The target was an annexin from Prochlorococcus, possibly a single domain of the protein. Its largely helical site combined leucines and tyrosines with lysines and acidic residues.

Target sequence: MKEMHNENNIMTSSAKKYNHYQNSSNKYSEFDKRKLRGKMNNLFNGSAEDKLKALNLAEELADKSTLPILRRGLKDMDPEIVELSASLIGKFK

Starting nanobody (VHH) sequence: EVQLVESGGGLVQPGGSLRLSCAASGRTSSLDSMAWFRQAPGQEREFVAGITLWIDVTLYADSVRGRFTNSRDNSKNTLYLQMNSLRAEDTAVYYCAALLSPSVAAIYDKDEADYWGQGTLVTVSS

In silico complex, binder last:
């Protein structure tokens, strides 16, 4: 079992928390959302590990304002980044 | 299994500054966030500032943004709150909180904190 365990992985944290995305999103000020999106963009300039952190953060924020960042992920050379980005975009449909 | 000890509170005049410290000890490697909350008499405990440790992002309540700066020293497991341009309405007991939850949104919620310090009193009065 590679990255399927509950320690730090996006899927487990999402499954438990993200049934209530709208409630989570309402806790952020617009200033904080803007700061978090800026961090996501910065992380997407980095390593594959940094990009995974950005996608985890996008999933946590659960807000349509992250769609541009997720669409960047669809164009990534790393298939894991592309697959996760597509999955997260699908949650908005 | 995590202990939090606040310090640095005191009496200060309006416009003054204070720096609060929160020293964390114990199993601190499990923490995902740390935050400052405050409680004035007759009020609910409210979020002031927080830091997400795993992505190193600092978040602020609107009432303190631009005046307060949250920072940390990883080598000492210490969270700092630099409070500038203090006002009478900043008078409160300031509490350090630590969270095991990986949720960034949990940082704003007093009911999601897993550990609390004892508090340090800040009084802003002429």
């Amino acid at each position: 079992m590679k990255e399927m365990h509950n320690e730090n992985n996006i899927m487990t944290s999402s499954a438990k928390k993200y049934n209530h995305y709208q409630n989570s999103s309402n806790k952020y000020s617009e200033f904080d959302k803007r700061k978090l999106r800026g961090k996501m963009n910065n992380l997407f300039n980095g390593s594959a590990e940094d990009k995974l952190k950005a996608l985890n953060l996008a999933e946590e924020l659960a807000d349509k304002s992250t769609l541009p960042i997720l669409r960047r992920g669809l164009k990534d050379m790393d298939p894991e980044i592309v697959e996760l980005s597509a999955s997260l975009i699908g949650k908005f449909k | 299994e995590v202990q939090l000890v606040e310090s640095g509170g005191g009496l200060v005049q309006p416009g003054g500054s204070l720096r609060l410290s929160c020293a964390a000890s114990g199993r601190t490697s499990s923490l995902d966030s740390m935050a400052w909350f405050r409680q004035a008499p007759g009020q609910e405990r409210e979020f002031v500032a927080g830091i997400t440790l795993w992505i190193d992002v600092t978040l602020y309540a609107d009432s303190v943004r631009g005046r307060f700066t949250n920072s940390r020293d990883n080598s000492k497991n210490t969270l700092y709150l630099q409070m500038n341009s203090l006002r009478a309405e900043d008078t409160a007991v300031y509490y350090c909180a630590a969270l095991l939850s990986p949720s960034v949104a949990a940082i704003y919620d007093k009911d999601e904190a897993d550990y609390w310090g004892q508090g340090t009193l800040v009084t802003v009065s002429s």

All structures and binding effects reported here were predicted by a model, not measured experimentally. Numbering runs sequentially along each chain rather than by an antibody scheme, and residues belong to the binder unless marked as the target's.

The first candidate, Val57→Arg/Thr58→Asn/Val104→Gln, altered two binding loops. In CDR2, Val57 had rested against target Lys35, Leu36 and Lys39, and the Thr58 backbone had hydrogen-bonded to target Lys35. In CDR3, Val104 had contacted target Tyr28, Leu36 and Leu57, with a backbone bond to target Glu60. The substitutions were predicted to leave the binder far less able to bind. No reliable pose emerged, possibly because polar side chains suited the target leucines poorly.

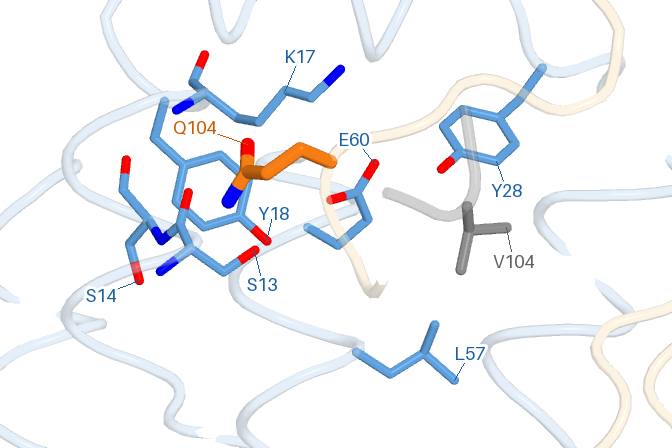
Val104→Gln is overlaid on the earlier pose near target Tyr28, Leu57 and Glu60, with the old side chain gray, the new one orange and target residues blue. In every panel, a dashed line is a polar contact in that particular model; some don't hold up in repeat predictions, and the text doesn't count them.

Leu59→Asn/Ser103→Asp/Val104→Lys replaced the same CDR3 valine, its neighbor Ser103, which hydrogen-bonded to target Glu60, and CDR2 Leu59, which lay against target Asp32. Relative to the start, this was expected to be highly detrimental to binding. The binder could not be placed with confidence. Target Glu60 may have repelled Asp103, although no substitution was isolated.

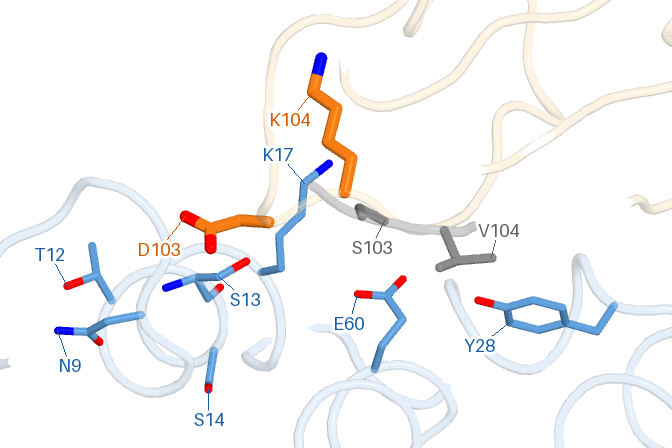
Val104→Lys and Ser103→Asp are overlaid on the earlier pose near target Lys17, Tyr28 and Glu60.

Leu59→Thr/Pro102→His/Asp109→His changed Leu59 again, along with two CDR3 residues: Pro102 had no persistent contact, while Asp109 formed a salt bridge with target Lys27. The modelled complex seemed much more loosely bound. Its geometry was uncertain, leaving loss of the charge pair as only one possible cause.

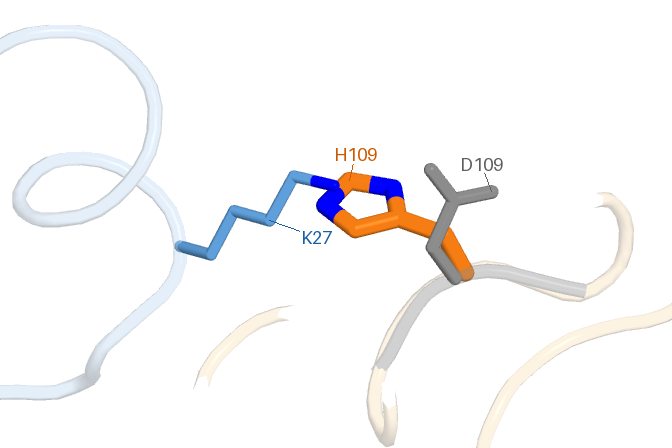
Asp109→His is overlaid on the earlier pose beside target Lys27.

Ile55→Thr changed a CDR2 residue that touched target Leu57 and bonded through its backbone to target Lys39. The complex was predicted to be much less stable, and no dependable pose was found. Threonine retains isoleucine's branching but is smaller and polar, suggesting that this position needed nonpolar bulk.

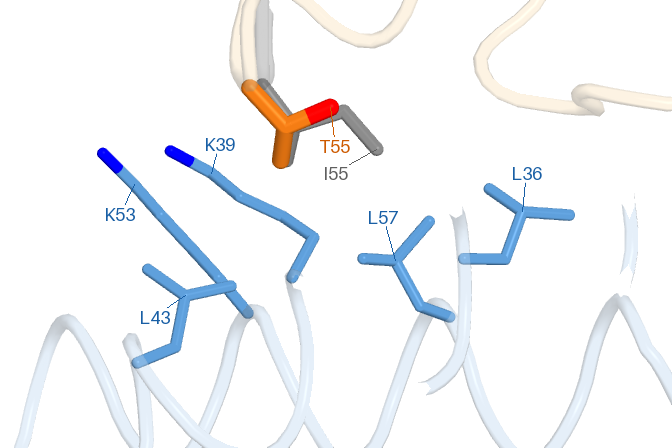
Ile55→Thr is shown with target Leu36, Lys39 and Leu57.

Val57→Ile/Tyr108→Phe enlarged the valine beside target Lys35, Leu36 and Lys39 and removed the hydroxyl from CDR3 Tyr108, which had contacted target Tyr28 and hydrogen-bonded to target Asp32. The computed verdict was beneficial, and this candidate became the current lead. In a shifted pose, Ile57 kept the same partners, while Phe108 lay against target Lys27 and Tyr28. Improved nonpolar packing may have outweighed the lost contacts, including those of framework Arg65 with target Ser29 and Phe31, but neither substitution could be credited alone.

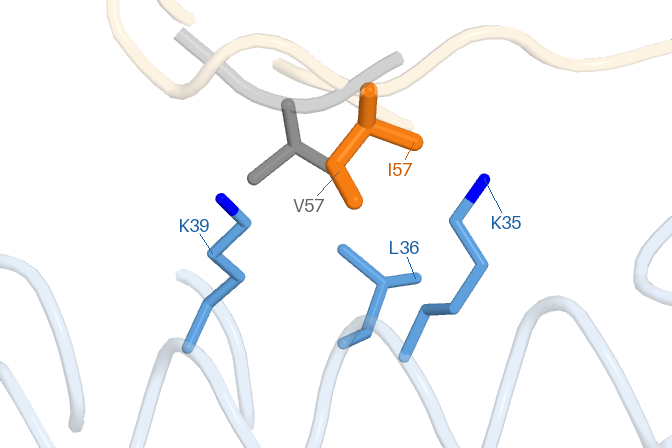
Val57→Ile is shown with target Lys35, Leu36 and Lys39.

Asp109→Glu lengthened a side chain that now only grazed target His20. In the modelled complex, it bound far less favorably than the current lead. The pose shifted, Glu109 formed a salt bridge with target Lys27, and Val104 regained contact with target Tyr28. These gains did not explain the result.

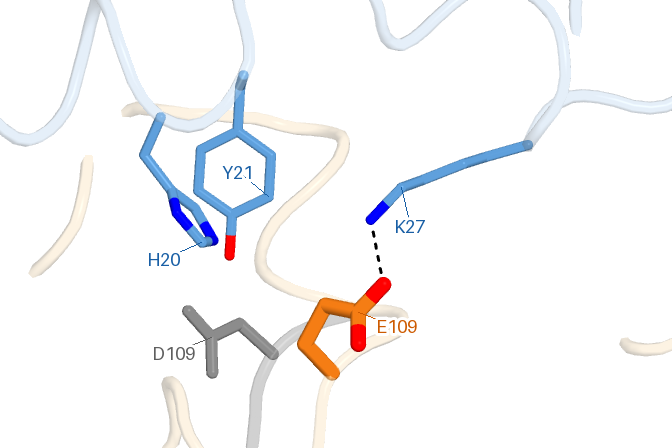
Asp109→Glu is shown with target His20, Tyr21 and Lys27.

Leu59→Gly/Val104→Ile/Asp109→Glu combined that substitution with two others. Leu59 had rested on target Tyr28 and Asp32, and Val104 on target Leu57, with its backbone bonded to target Glu60. The binder was predicted to be better able to bind, and all three substitutions were carried forward. Ile104 reached target Leu36, Leu57, Glu60 and Leu61, with backbone bonds to target Tyr28 and Glu60. Gly59 made little contact, and Glu109 met target His20. As the pose shifted, Ile55 left target Lys39 and Leu57, and the Ile55 and Asp56 backbones bonded to target Lys35. Fuller coverage of the leucines plausibly helped, although the individual contributions were unresolved.

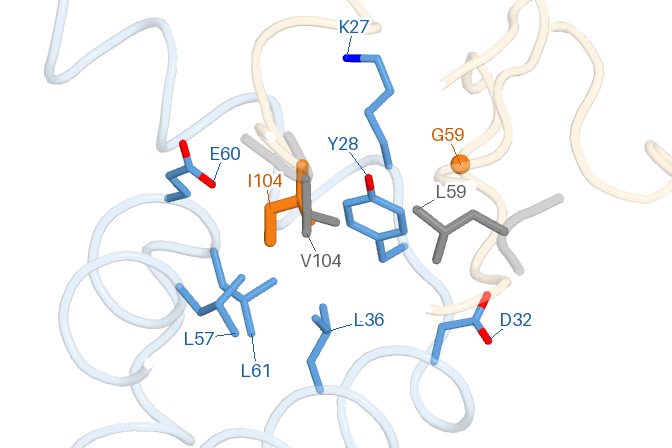
Val104→Ile and Leu59→Gly are shown with target Tyr28, Asp32, Leu36, Leu57 and Leu61.

Phe108→Tyr restored the hydroxyl to a ring lying against target Ser24, Lys27 and Tyr28. Relative to the current lead, it was expected to be strongly detrimental to binding. The binder adopted a different pose, with Tyr108 against target Tyr21. The ring's previous location may have accommodated a hydroxyl poorly.

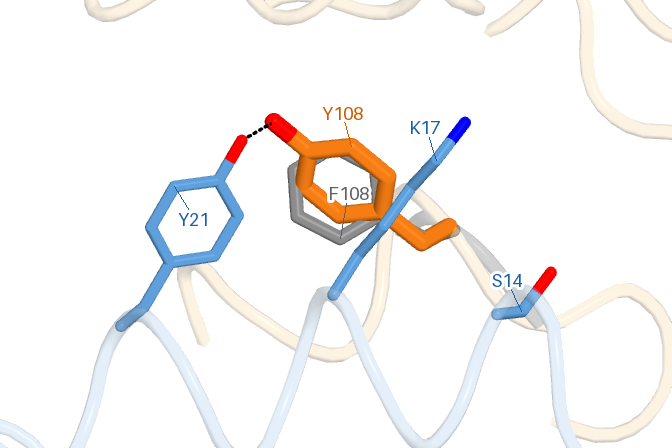
Phe108→Tyr is shown near target Ser14, Lys17 and Tyr21, with the old binder overlaid on the new pose.

Asp56→Glu/Thr58→Ser/Gly59→Ser was confined to CDR2. The Asp56 and Thr58 backbones had bonded to target Lys35 and Asp32, respectively, and Gly59 had brushed target Lys27 and Tyr28. The predicted complex seemed far more loosely bound. Glu56 kept its bond and Ser59 met target Tyr28, but Ser58 and Ile55 lost their backbone bonds. Glycine permits backbone angles that serine disfavors, so a change in loop shape was one possible cause.

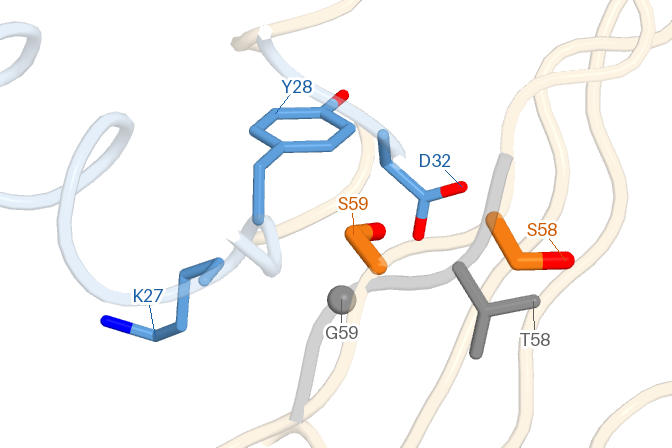
Thr58→Ser and Gly59→Ser are shown with target Lys27, Tyr28 and Asp32.

Thr52→Ile/Asp56→Ala/Gly59→Ser changed two of those positions and CDR2 Thr52, which scarcely reached target Tyr28. The complex was computed to be much less stable. Ile52 remained peripheral, Ala56 had no lasting contact, and Ser59 lay against target Lys27 and Tyr28. The pose shifted, and Thr58, Ser103 and Ile104 lost hydrogen bonds, which may have outweighed new packing by Trp54 and Ile55.

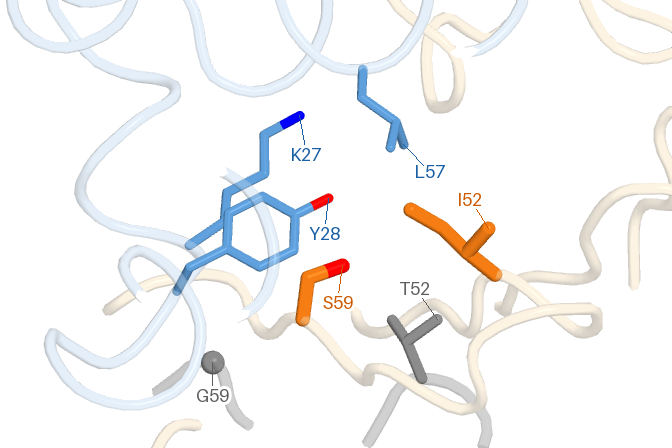
Gly59→Ser and Thr52→Ile are shown with target Lys27, Tyr28 and Leu57.

Ile57→Val/Ile104→Val/Ala105→Gly shortened three side chains. Ile57 had contacted target Tyr28, Asp32 and Leu36, Ile104 the target's leucine cluster, and Ala105 target Tyr21. The computed verdict was severely detrimental. No credible pose was obtained, perhaps because nonpolar surface was removed from both loops at once.

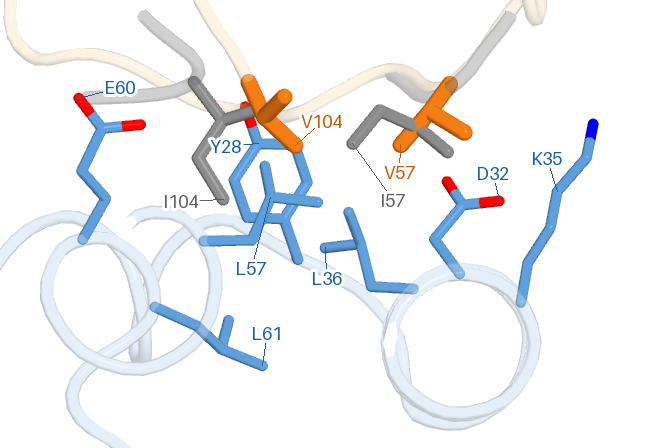
Ile104→Val and Ile57→Val are overlaid on the earlier pose near target Tyr28, Leu36, Leu57 and Leu61.

Thr52→Val exchanged a hydroxyl for a methyl group at the edge of target Tyr28. In the modelled complex, it bound more favorably than the current lead and was retained. Val52 still only grazed that tyrosine, but Ile55 gained packing against target Lys35, and Ala105 against target Glu60. The benefit was probably indirect, with a nonpolar residue of similar size helping the loops settle.

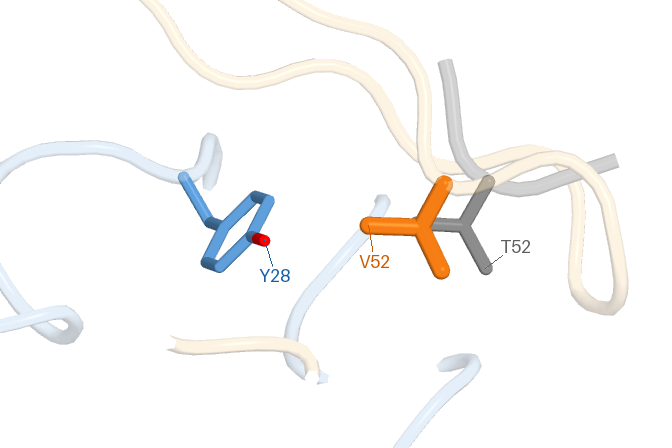
Thr52→Val is shown beside target Tyr28.

Ile104→Lys/Ala106→Leu/Glu112→Phe replaced the isoleucine on the leucine cluster and two CDR3 residues that touched target Tyr21. It was predicted to leave the binder much less able to bind. In a shifted pose, Leu106 took over the former contacts of Ile104, Lys104 only brushed target Glu60, and Phe112 met target Lys17. The cluster appeared to prefer a nonpolar occupant, and the rearrangement cost hydrogen bonds from Asp56 and Ser103.

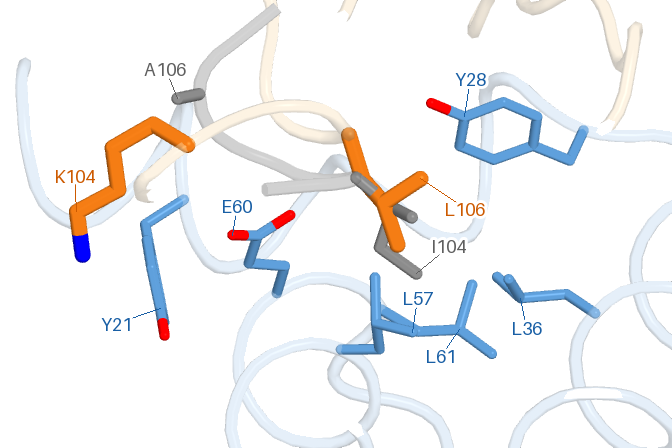
Ile104→Lys and Ala106→Leu are shown near target Tyr28, Leu36, Leu57 and Glu60, with the old binder overlaid on the new pose.

Ile104→Val/Phe108→Tyr restored two starting residues. Ile104 had covered the leucine cluster, while Phe108 had contacted target Gln22, Ser24, Lys27 and Tyr28. The pair was expected to be very detrimental to binding relative to the current lead. No trustworthy pose resulted. Because Phe108→Tyr had already been unfavorable alone, the valine's share was unclear.

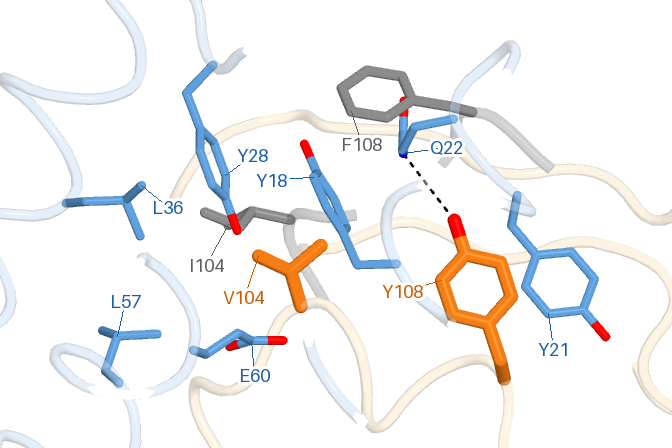
Ile104→Val and Phe108→Tyr are shown with target Gln22, Tyr28, Leu36 and Leu57.

Trp54→Met/Phe108→Trp/Glu112→Trp changed the same phenylalanine, CDR2 Trp54 on target Leu57, and Glu112 on target Tyr21. The modelled complex seemed far more loosely bound and had no well-defined arrangement. The larger rings may have crowded CDR3, or methionine may have covered the leucine less well.

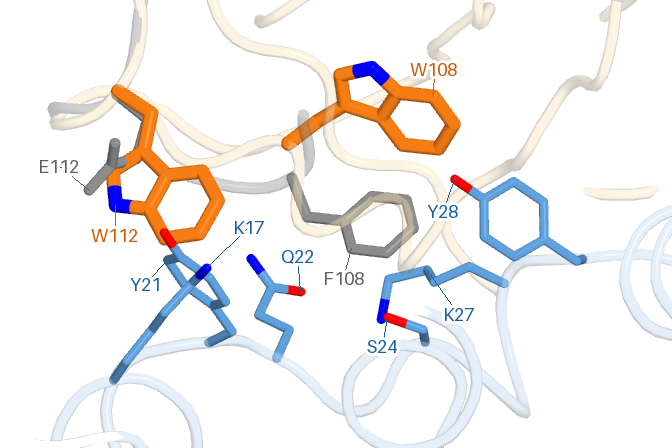
Phe108→Trp and Glu112→Trp are overlaid on the earlier pose near target Tyr21, Gln22, Lys27 and Tyr28.

Ile104→Leu moved the branch point of the side chain contacting target Tyr28, Leu36, Leu57, Glu60 and Leu61. The complex was predicted to be far less stable. Leu104 kept the backbone bonds but no longer packed against target Tyr28 or Leu61, and Ala105 lost contact with target Glu60. Since isoleucine and leucine are isomers, shape apparently mattered as well as hydrophobicity.

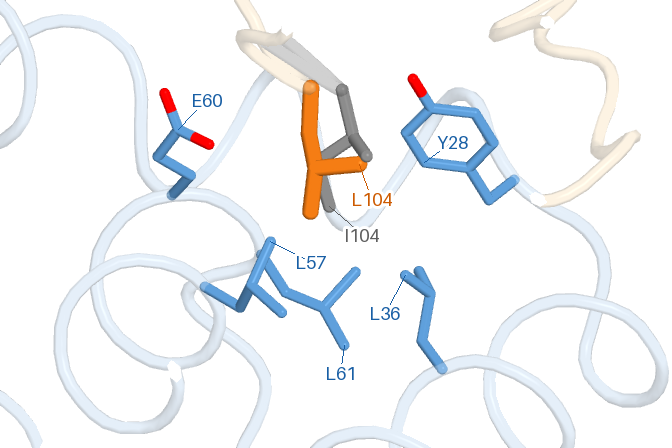
Ile104→Leu is shown with target Tyr28, Leu36, Leu57, Glu60 and Leu61.

The best design overall carried Thr52→Val/Val57→Ile/Leu59→Gly/Val104→Ile/Tyr108→Phe/Asp109→Glu. It was predicted to bind far better than the start, with a confidently modelled interface.

Final sequence: EVQLVESGGGLVQPGGSLRLSCAASGRTSSLDSMAWFRQAPGQEREFVAGIVLWIDITGYADSVRGRFTNSRDNSKNTLYLQMNSLRAEDTAVYYCAALLSPSIAAIFEKDEADYWGQGTLVTVSS

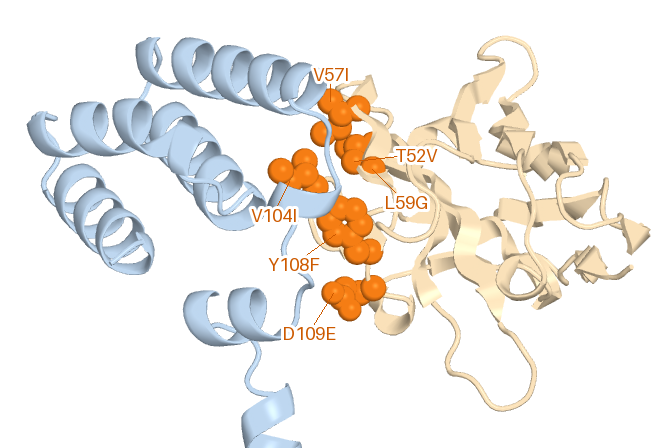
The final complex is shown with the target pale blue, the binder pale orange and side chains that differ from the start as orange spheres.

Overall, the predictions favored closely fitted nonpolar side chains surrounded by hydrogen bonds. In CDR3, they favored isoleucine at 104 against target Leu36, Leu57 and Leu61, and phenylalanine at 108 against target Lys27 and Tyr28. Ser103 bonded to target Glu60, while Ala105, Ala106, Glu109 and Glu112 gathered around target Tyr21. In CDR2, nonpolar Trp54, Ile55 and Ile57 covered target Leu57 and Leu36, and the backbone bonded to target Lys35 and Asp32. Valine was preferred to threonine at 52. Gly59 and Glu109 were supported only in combination, and Asp109→Glu alone had been strongly unfavorable.

The predictions argued most directly against threonine at 55, leucine at 104 and, once the pose had shifted, tyrosine at 108. With less certainty, because the substitutions came in groups, they also disfavored polar or charged residues at 104, trimming several nonpolar contacts together, and CDR2 changes that disturbed its backbone hydrogen bonds.